The binder covers a largely helical face of the KilA/APSES-type HTH DNA-binding domain-containing protein from Enterobacterales, where aromatic and aliphatic side chains lie among several acidic ones. Every structure and binding outcome here comes from computational prediction, and none has been measured.

The target sequence: MKDPTVILNGVNVRVDSEERYNLNDLHKSAVLGGNATESQRTGEFLERAQVKYFVQELAIATIIAPVRTINGGKNPGSWGLELIAIRYAAWIEPKFEIQFYNDFV

The starting design, an 80-residue minibinder with four helices: MSELEEYLEVAERFLKRAEEEGNHLGVFALRLIERAIRRFRRREREGESGSDKLLRLLLSSFFPSYEAVIERIREREERR

Each mutant is built from the best design so far, the working design, and compared with it. Substitutions are always in the binder, and target residues are marked as such.

Problem: What does L25F/F28A/R76Q do to affinity for the target?

Solution: It lowers predicted affinity, and the binder can no longer be placed reliably. In helix 2, L25 had rested against target N35, A89 and E93, and F28 against target V6, L8, Y21 and L26. R76 only grazed the target. Removing the F28 ring is a plausible cause, though it is not tested alone.

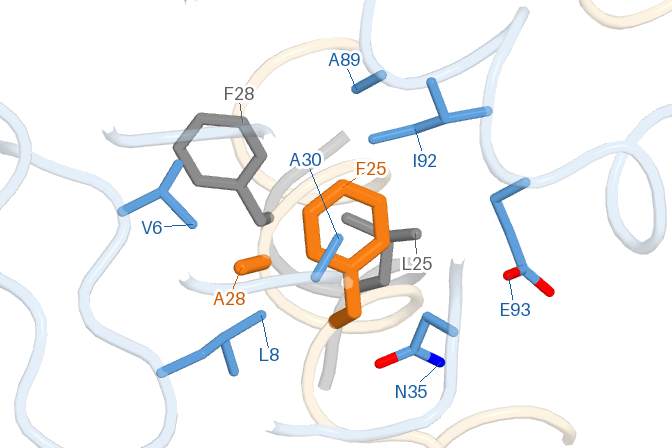
L25F and F28A near target V6, L8, N35 and A89, with old side chains gray, new ones orange and target residues blue. The close-ups each come from a single predicted structure, whose polar contacts are dashed; some don't hold up in repeat predictions, and the text doesn't count them.

Problem: How would H24Q/L54Y/V69F change engagement with the target?

Solution: It strengthens predicted engagement and becomes the working design. Q24 hydrogen bonds to the backbone of target N9, which histidine hardly reached. In helix 3, Y54 trades leucine's contacts with target E57 and L58 for target L83 and a hydrogen bond to target E82. In helix 4, F69 keeps target F104 and adds target Y101. Extra reach may help at all three sites.

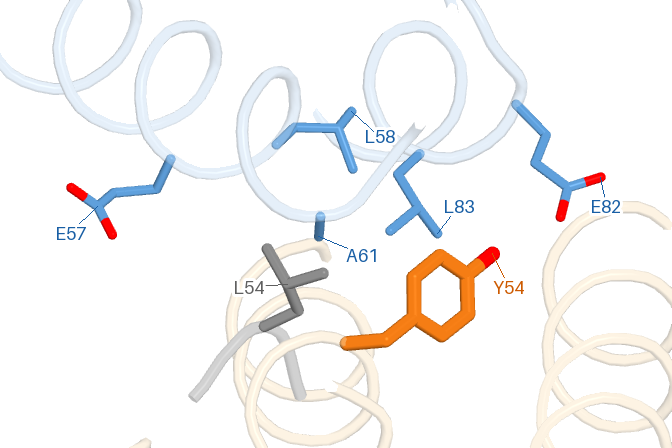
L54Y among target E57, L58, E82 and L83.

Problem: What does L57V/F63M/F69I do to the interaction?

Solution: It loosens the modelled interaction. L57 spanned target F54, E57 and L58, while valine reaches only the first. I69 lets go of target F104. M63 adds target E97, but the two smaller side chains may cost more than it returns.

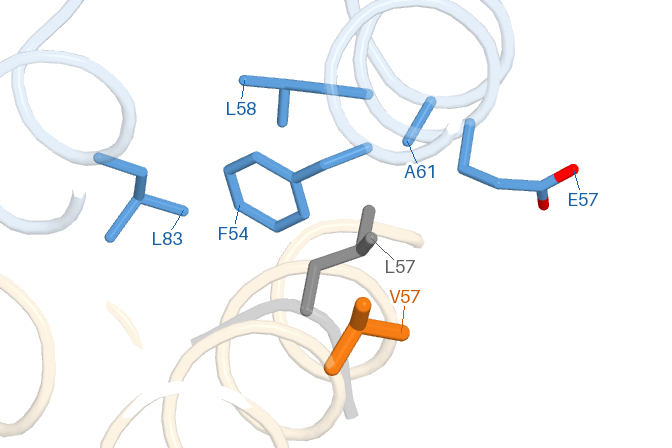
L57V beside target F54, E57 and L58.

Problem: What is the outlook for complex formation with G26L/F63M?

Solution: Complex formation is predicted to be favoured, and both substitutions carry forward. Leucine gives helix 2 a side chain to lay against target E93 and F96, where glycine offered almost nothing. In the loop after helix 3, flexible M63 touches target E97 and Y101 as well as phenylalanine's old partner, target F100. Either change could be responsible.

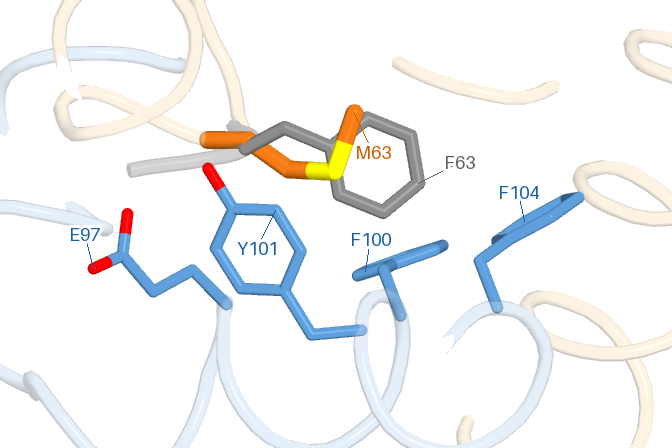
F63M with target E97, F100 and Y101.

Problem: In the model, does Y7M/L30S/S61A tighten or loosen the complex?

Solution: It loosens the modelled complex. In helix 1, M7 loses tyrosine's hold on target F100 and F104. Small, polar S30 only skims target F96, where leucine covered both it and target F100. A61 gains target F54 but loses a backbone hydrogen bond to target R87. Uncovering the aromatic patch probably contributes.

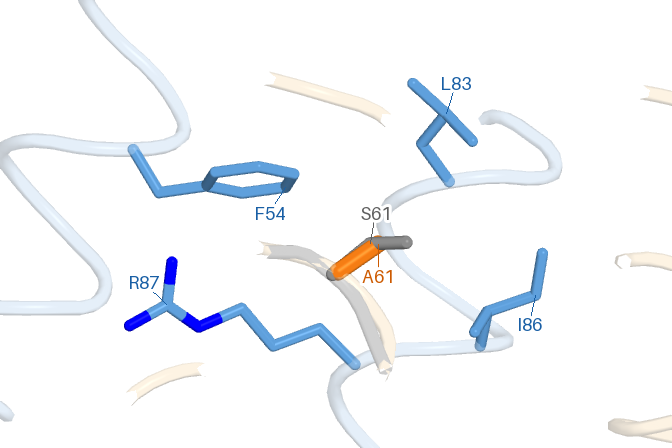
S61A near target F54, L83, I86 and R87.

Problem: Suppose someone swaps in F28P/L32M. Is that an upgrade for binding?

Solution: No, it is a large predicted downgrade, with no dependable placement of the binder. F28 and L32 shared target Y21, and L32 also met target I86. Proline removes the aromatic ring and a backbone hydrogen bond donor, so it may disrupt helix 2 as well as the interface.

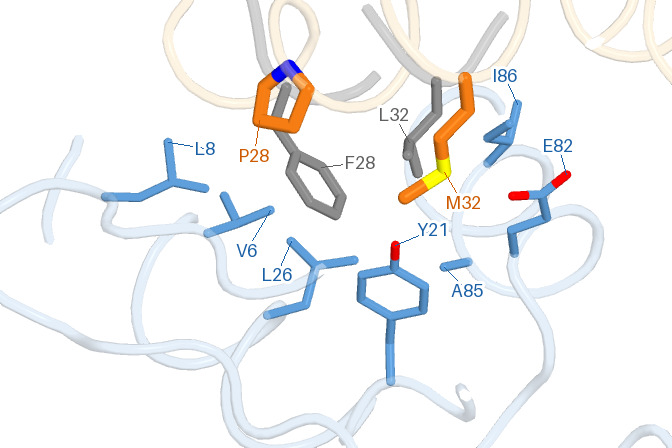
F28P and L32M with target L8, Y21, L26 and I86.

Problem: What happens to affinity with Y7E/L57F/F62H?

Solution: Predicted affinity falls sharply, and the model settles on no trustworthy arrangement. Y7 and F62 both lay against target F100, a nonpolar partner likely to suit glutamate and histidine poorly. Phenylalanine may also crowd the place L57 held beside target F54.

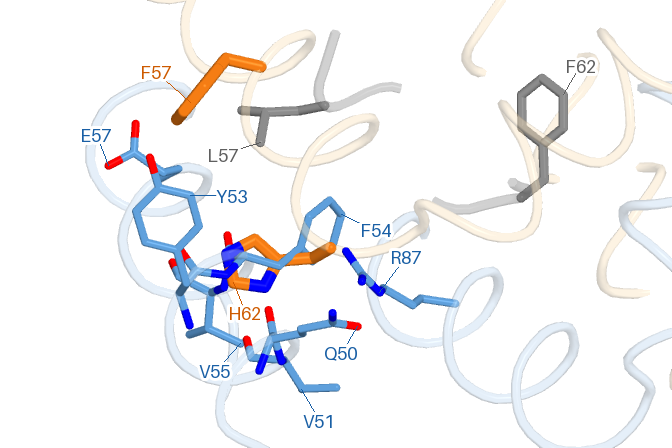
F62H and L57F laid onto the earlier design's pose, near target Y53, F54, E57 and R87.

Problem: How would F14I/A18Y/S51V alter engagement?

Solution: It strengthens computed engagement and becomes the working design. In helix 1, I14 keeps target F96 and Q99 and adds target F100. Where alanine made no lasting contact, Y18 leans on target F96 and hydrogen bonds to target Q99, a pairing that suits a ring with a polar tip. Position 51 has no stable target contact before or after.

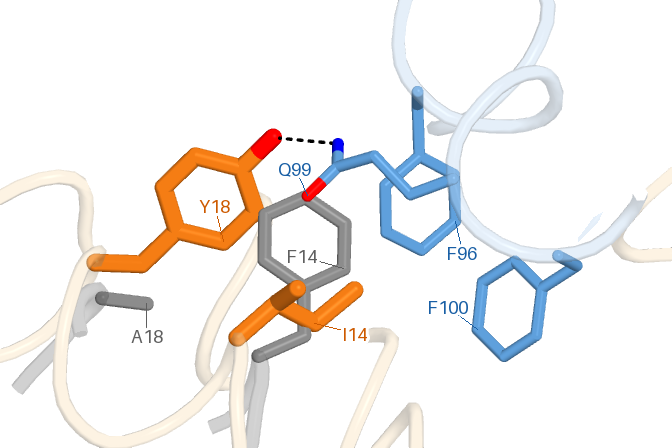
F14I and A18Y against target F96, Q99 and F100.

Problem: What does V10I/A36T/S61A do to the interaction?

Solution: It greatly loosens the predicted interaction. I10 exchanges target Q99 for target F104, and A61 loses the backbone bond to target R87. T36 gains a hydrogen bond to target E82, but binder R35 loses its salt bridge there, and binder Y7 and Y18 slip off target F100 and F96 respectively. The added bulk may unsettle neighbouring contacts.

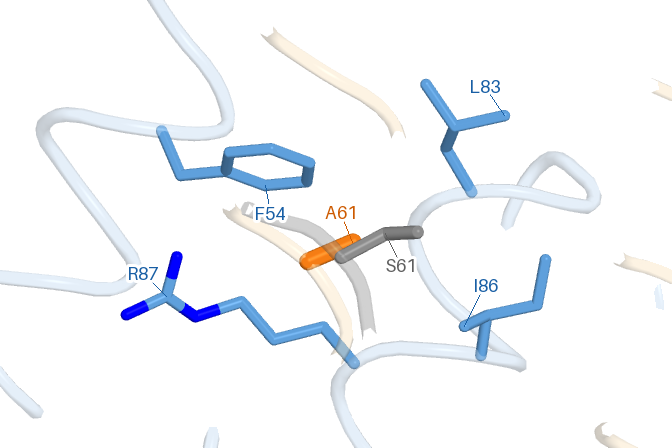
S61A beside target F54, L83, I86 and R87.

Problem: How should V10I/S61A/S65G affect complex formation?

Solution: It is predicted to be strongly disfavoured. I10 moves from target Q99 and F100 to target D103 and F104, and A61 again lacks the bond to target R87. G65 bonds through its backbone to target E97 and Y101, but serine's side-chain bond to target E97 is gone. Glycine may also make the loop too mobile.

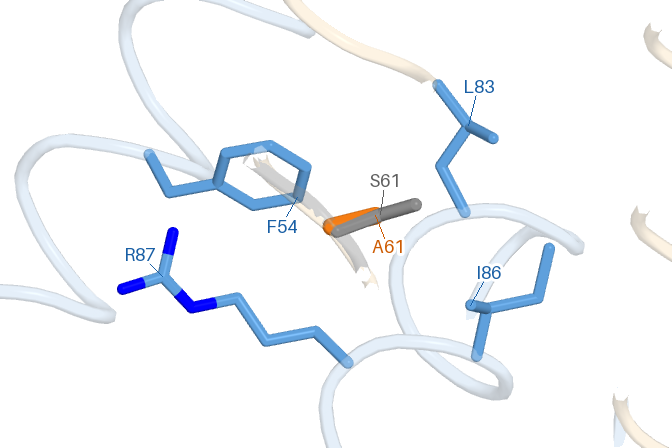
S61A with target F54, L83, I86 and R87.

Problem: Does L26M/I33F/R76Q tighten or loosen the modelled complex?

Solution: The model has it loosening. M26 keeps leucine's partners and adds target A89, while position 76 stays off the interface. I33 bridged target I86 and F96, but phenylalanine merely brushes the former, suggesting that the larger ring fits poorly. Binder Y18 also loses target F96.

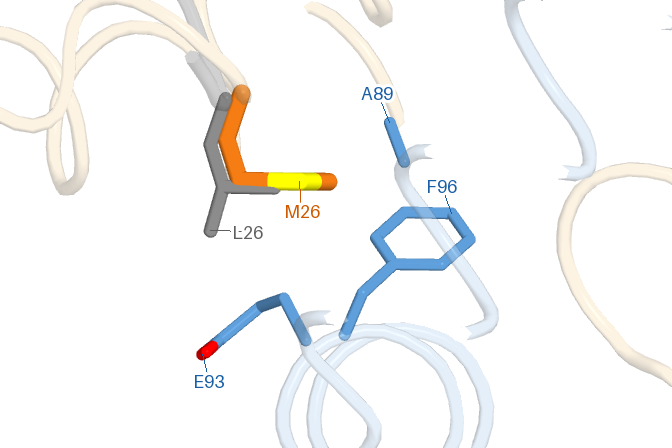
L26M near target A89, E93 and F96.

Problem: Would swapping in S61A/Y66H be an upgrade?

Solution: No, a predicted downgrade. In helix 4, H66 gains a hydrogen bond to target E97 but gives up the backbone bond to target Y101. A61 loses target L83 and the bond to target R87. Alanine has the same backbone groups as serine, so that loss suggests a local shift.

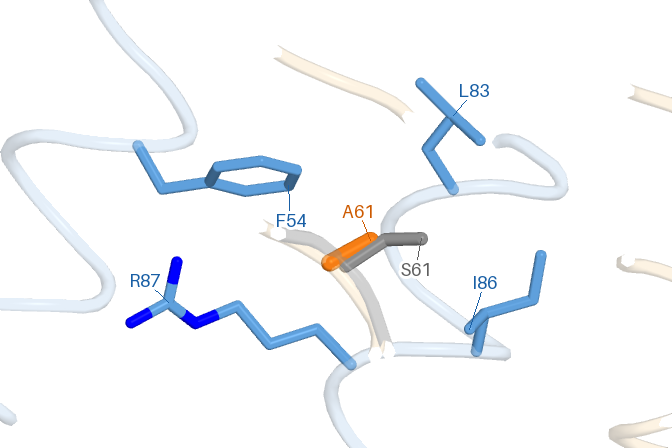
S61A among target F54, L83, I86 and R87.

Problem: What does A29R/L32R/R39K do to affinity?

Solution: It lowers predicted affinity a great deal, despite new contacts. R29 reaches target A90, E93 and F96, R32 adds a salt bridge to target E82, and K39 retains those to target E19 and E82. Meanwhile, binder Y18 and I33 both lose target F96. Burying long, charged side chains in a nonpolar stretch may cost more than the new bonds repay.

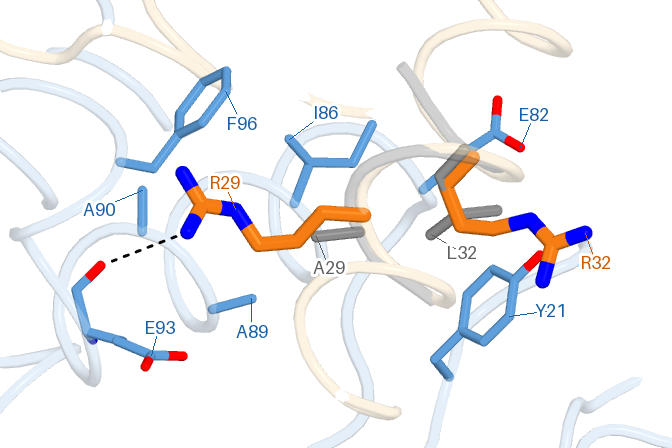
L32R and A29R with target Y21, E82, I86, E93 and F96.

Problem: How would P64L/F69M/R76I change engagement?

Solution: It greatly weakens modelled engagement, and the binder shifts position. Loop residue P64 had sat against target A90 and E97, and F69 against target Y101 and V105. None of the new side chains holds a lasting contact, and binder Y7, V10 and A11 leave target F100. Proline's rigidity may help keep the interface aligned.

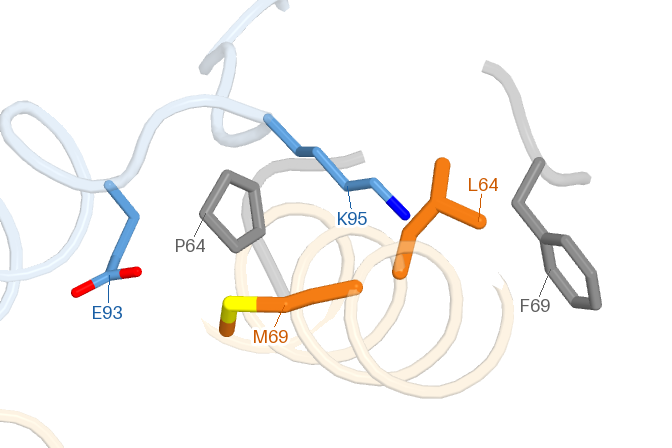
P64L and F69M near target E93 and K95, with the old binder laid onto the new pose.

Problem: What becomes of the interaction with V10I/Y66H?

Solution: It is predicted to loosen. I10 again leaves target Q99 and F100 for target D103 and F104, and H66 again trades the backbone bond to target Y101 for a bond to target E97. Binder S61 is intact here, so this pair is unfavourable even without S61A.

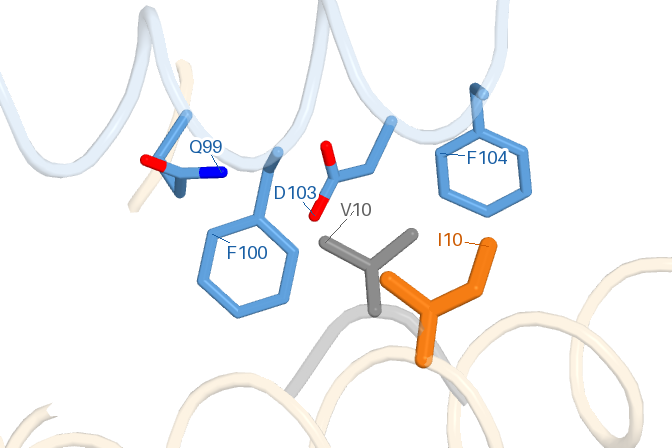
V10I beside target Q99, F100, D103 and F104.

Problem: What is the forecast for complex formation with Y7F/Y18A/F69L?

Solution: It is predicted to be strongly disfavoured. F7 preserves the contacts with target F100 and F104. A18, however, loses both target F96 and the hydrogen bond to target Q99, while L69 keeps target Y101 but loses target V105. The two missing rings are the likelier causes.

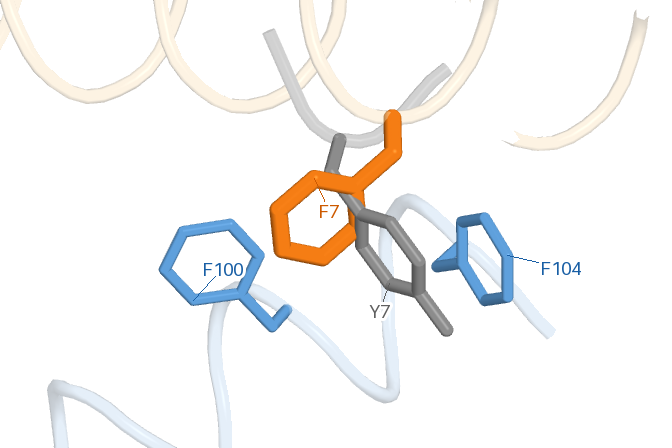
Y7F against target F100 and F104.

Problem: In the model, does E6F/P64L/R76E tighten or loosen the complex?

Solution: It loosens the modelled complex considerably. F6 removes a negative charge near target D103 and touches target F104, while E76 stays clear of the interface. L64 loses target A90 and scarcely meets target E97, and binder I14 and R17 let go of target Q99. Both mutants carrying P64L fare badly, which casts suspicion on it without isolating it.

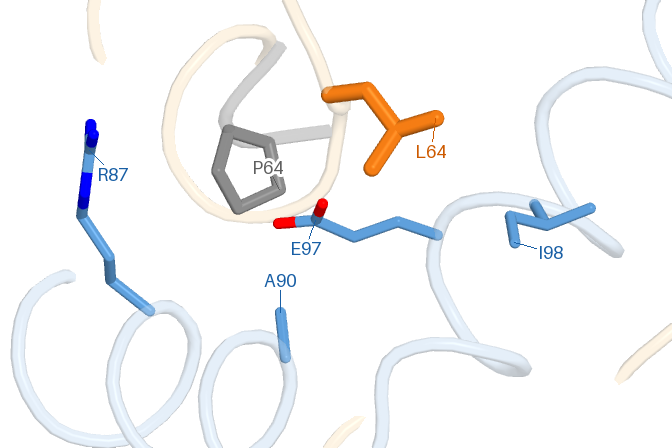
P64L near target R87, A90, E97 and I98.

The best design overall carries F14I/A18Y/H24Q/G26L/S51V/L54Y/F63M/V69F. It is predicted to bind far better than the start, and its interface is modelled with confidence.

Its sequence: MSELEEYLEVAERILKRYEEEGNQLLVFALRLIERAIRRFRRREREGESGVDKYLRLLLSSFMPSYEAFIERIREREERR

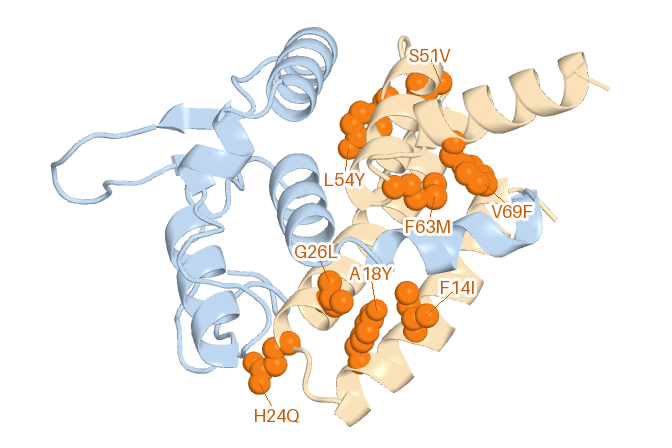
The whole final complex, with the target pale blue, the binder pale orange and side chains that differ from the start as orange spheres.

The predictions favour broad nonpolar cover over target F96, F100, Y101 and F104. Binder Y7, Y18, F62 and F69 supply rings, while V10, I14, L26, L30, I33 and M63 fill in around them. Elsewhere they favour an aromatic at binder position 28 and leucine at 32 against target Y21, tyrosine at 54 against target L83, and leucine at 57 against target F54.

The favoured polar contacts join binder Q24 to target N9, binder R17 and Y18 to target Q99, and basic side chains at binder positions 35, 39 and 53 to target E82, E19 and E57. Around the loop between helices 3 and 4, the predictions prefer keeping binder S61, P64, S65 and Y66.

Because the substitutions come in groups, advice on any one position is an inference. With that caution, the predictions argue against removing the rings at binder positions 18, 28 and 69, enlarging 10 or 33, putting arginine at 29 and 32, or replacing the proline at 64. They favour side chains that add contact while leaving the aromatic patch covered.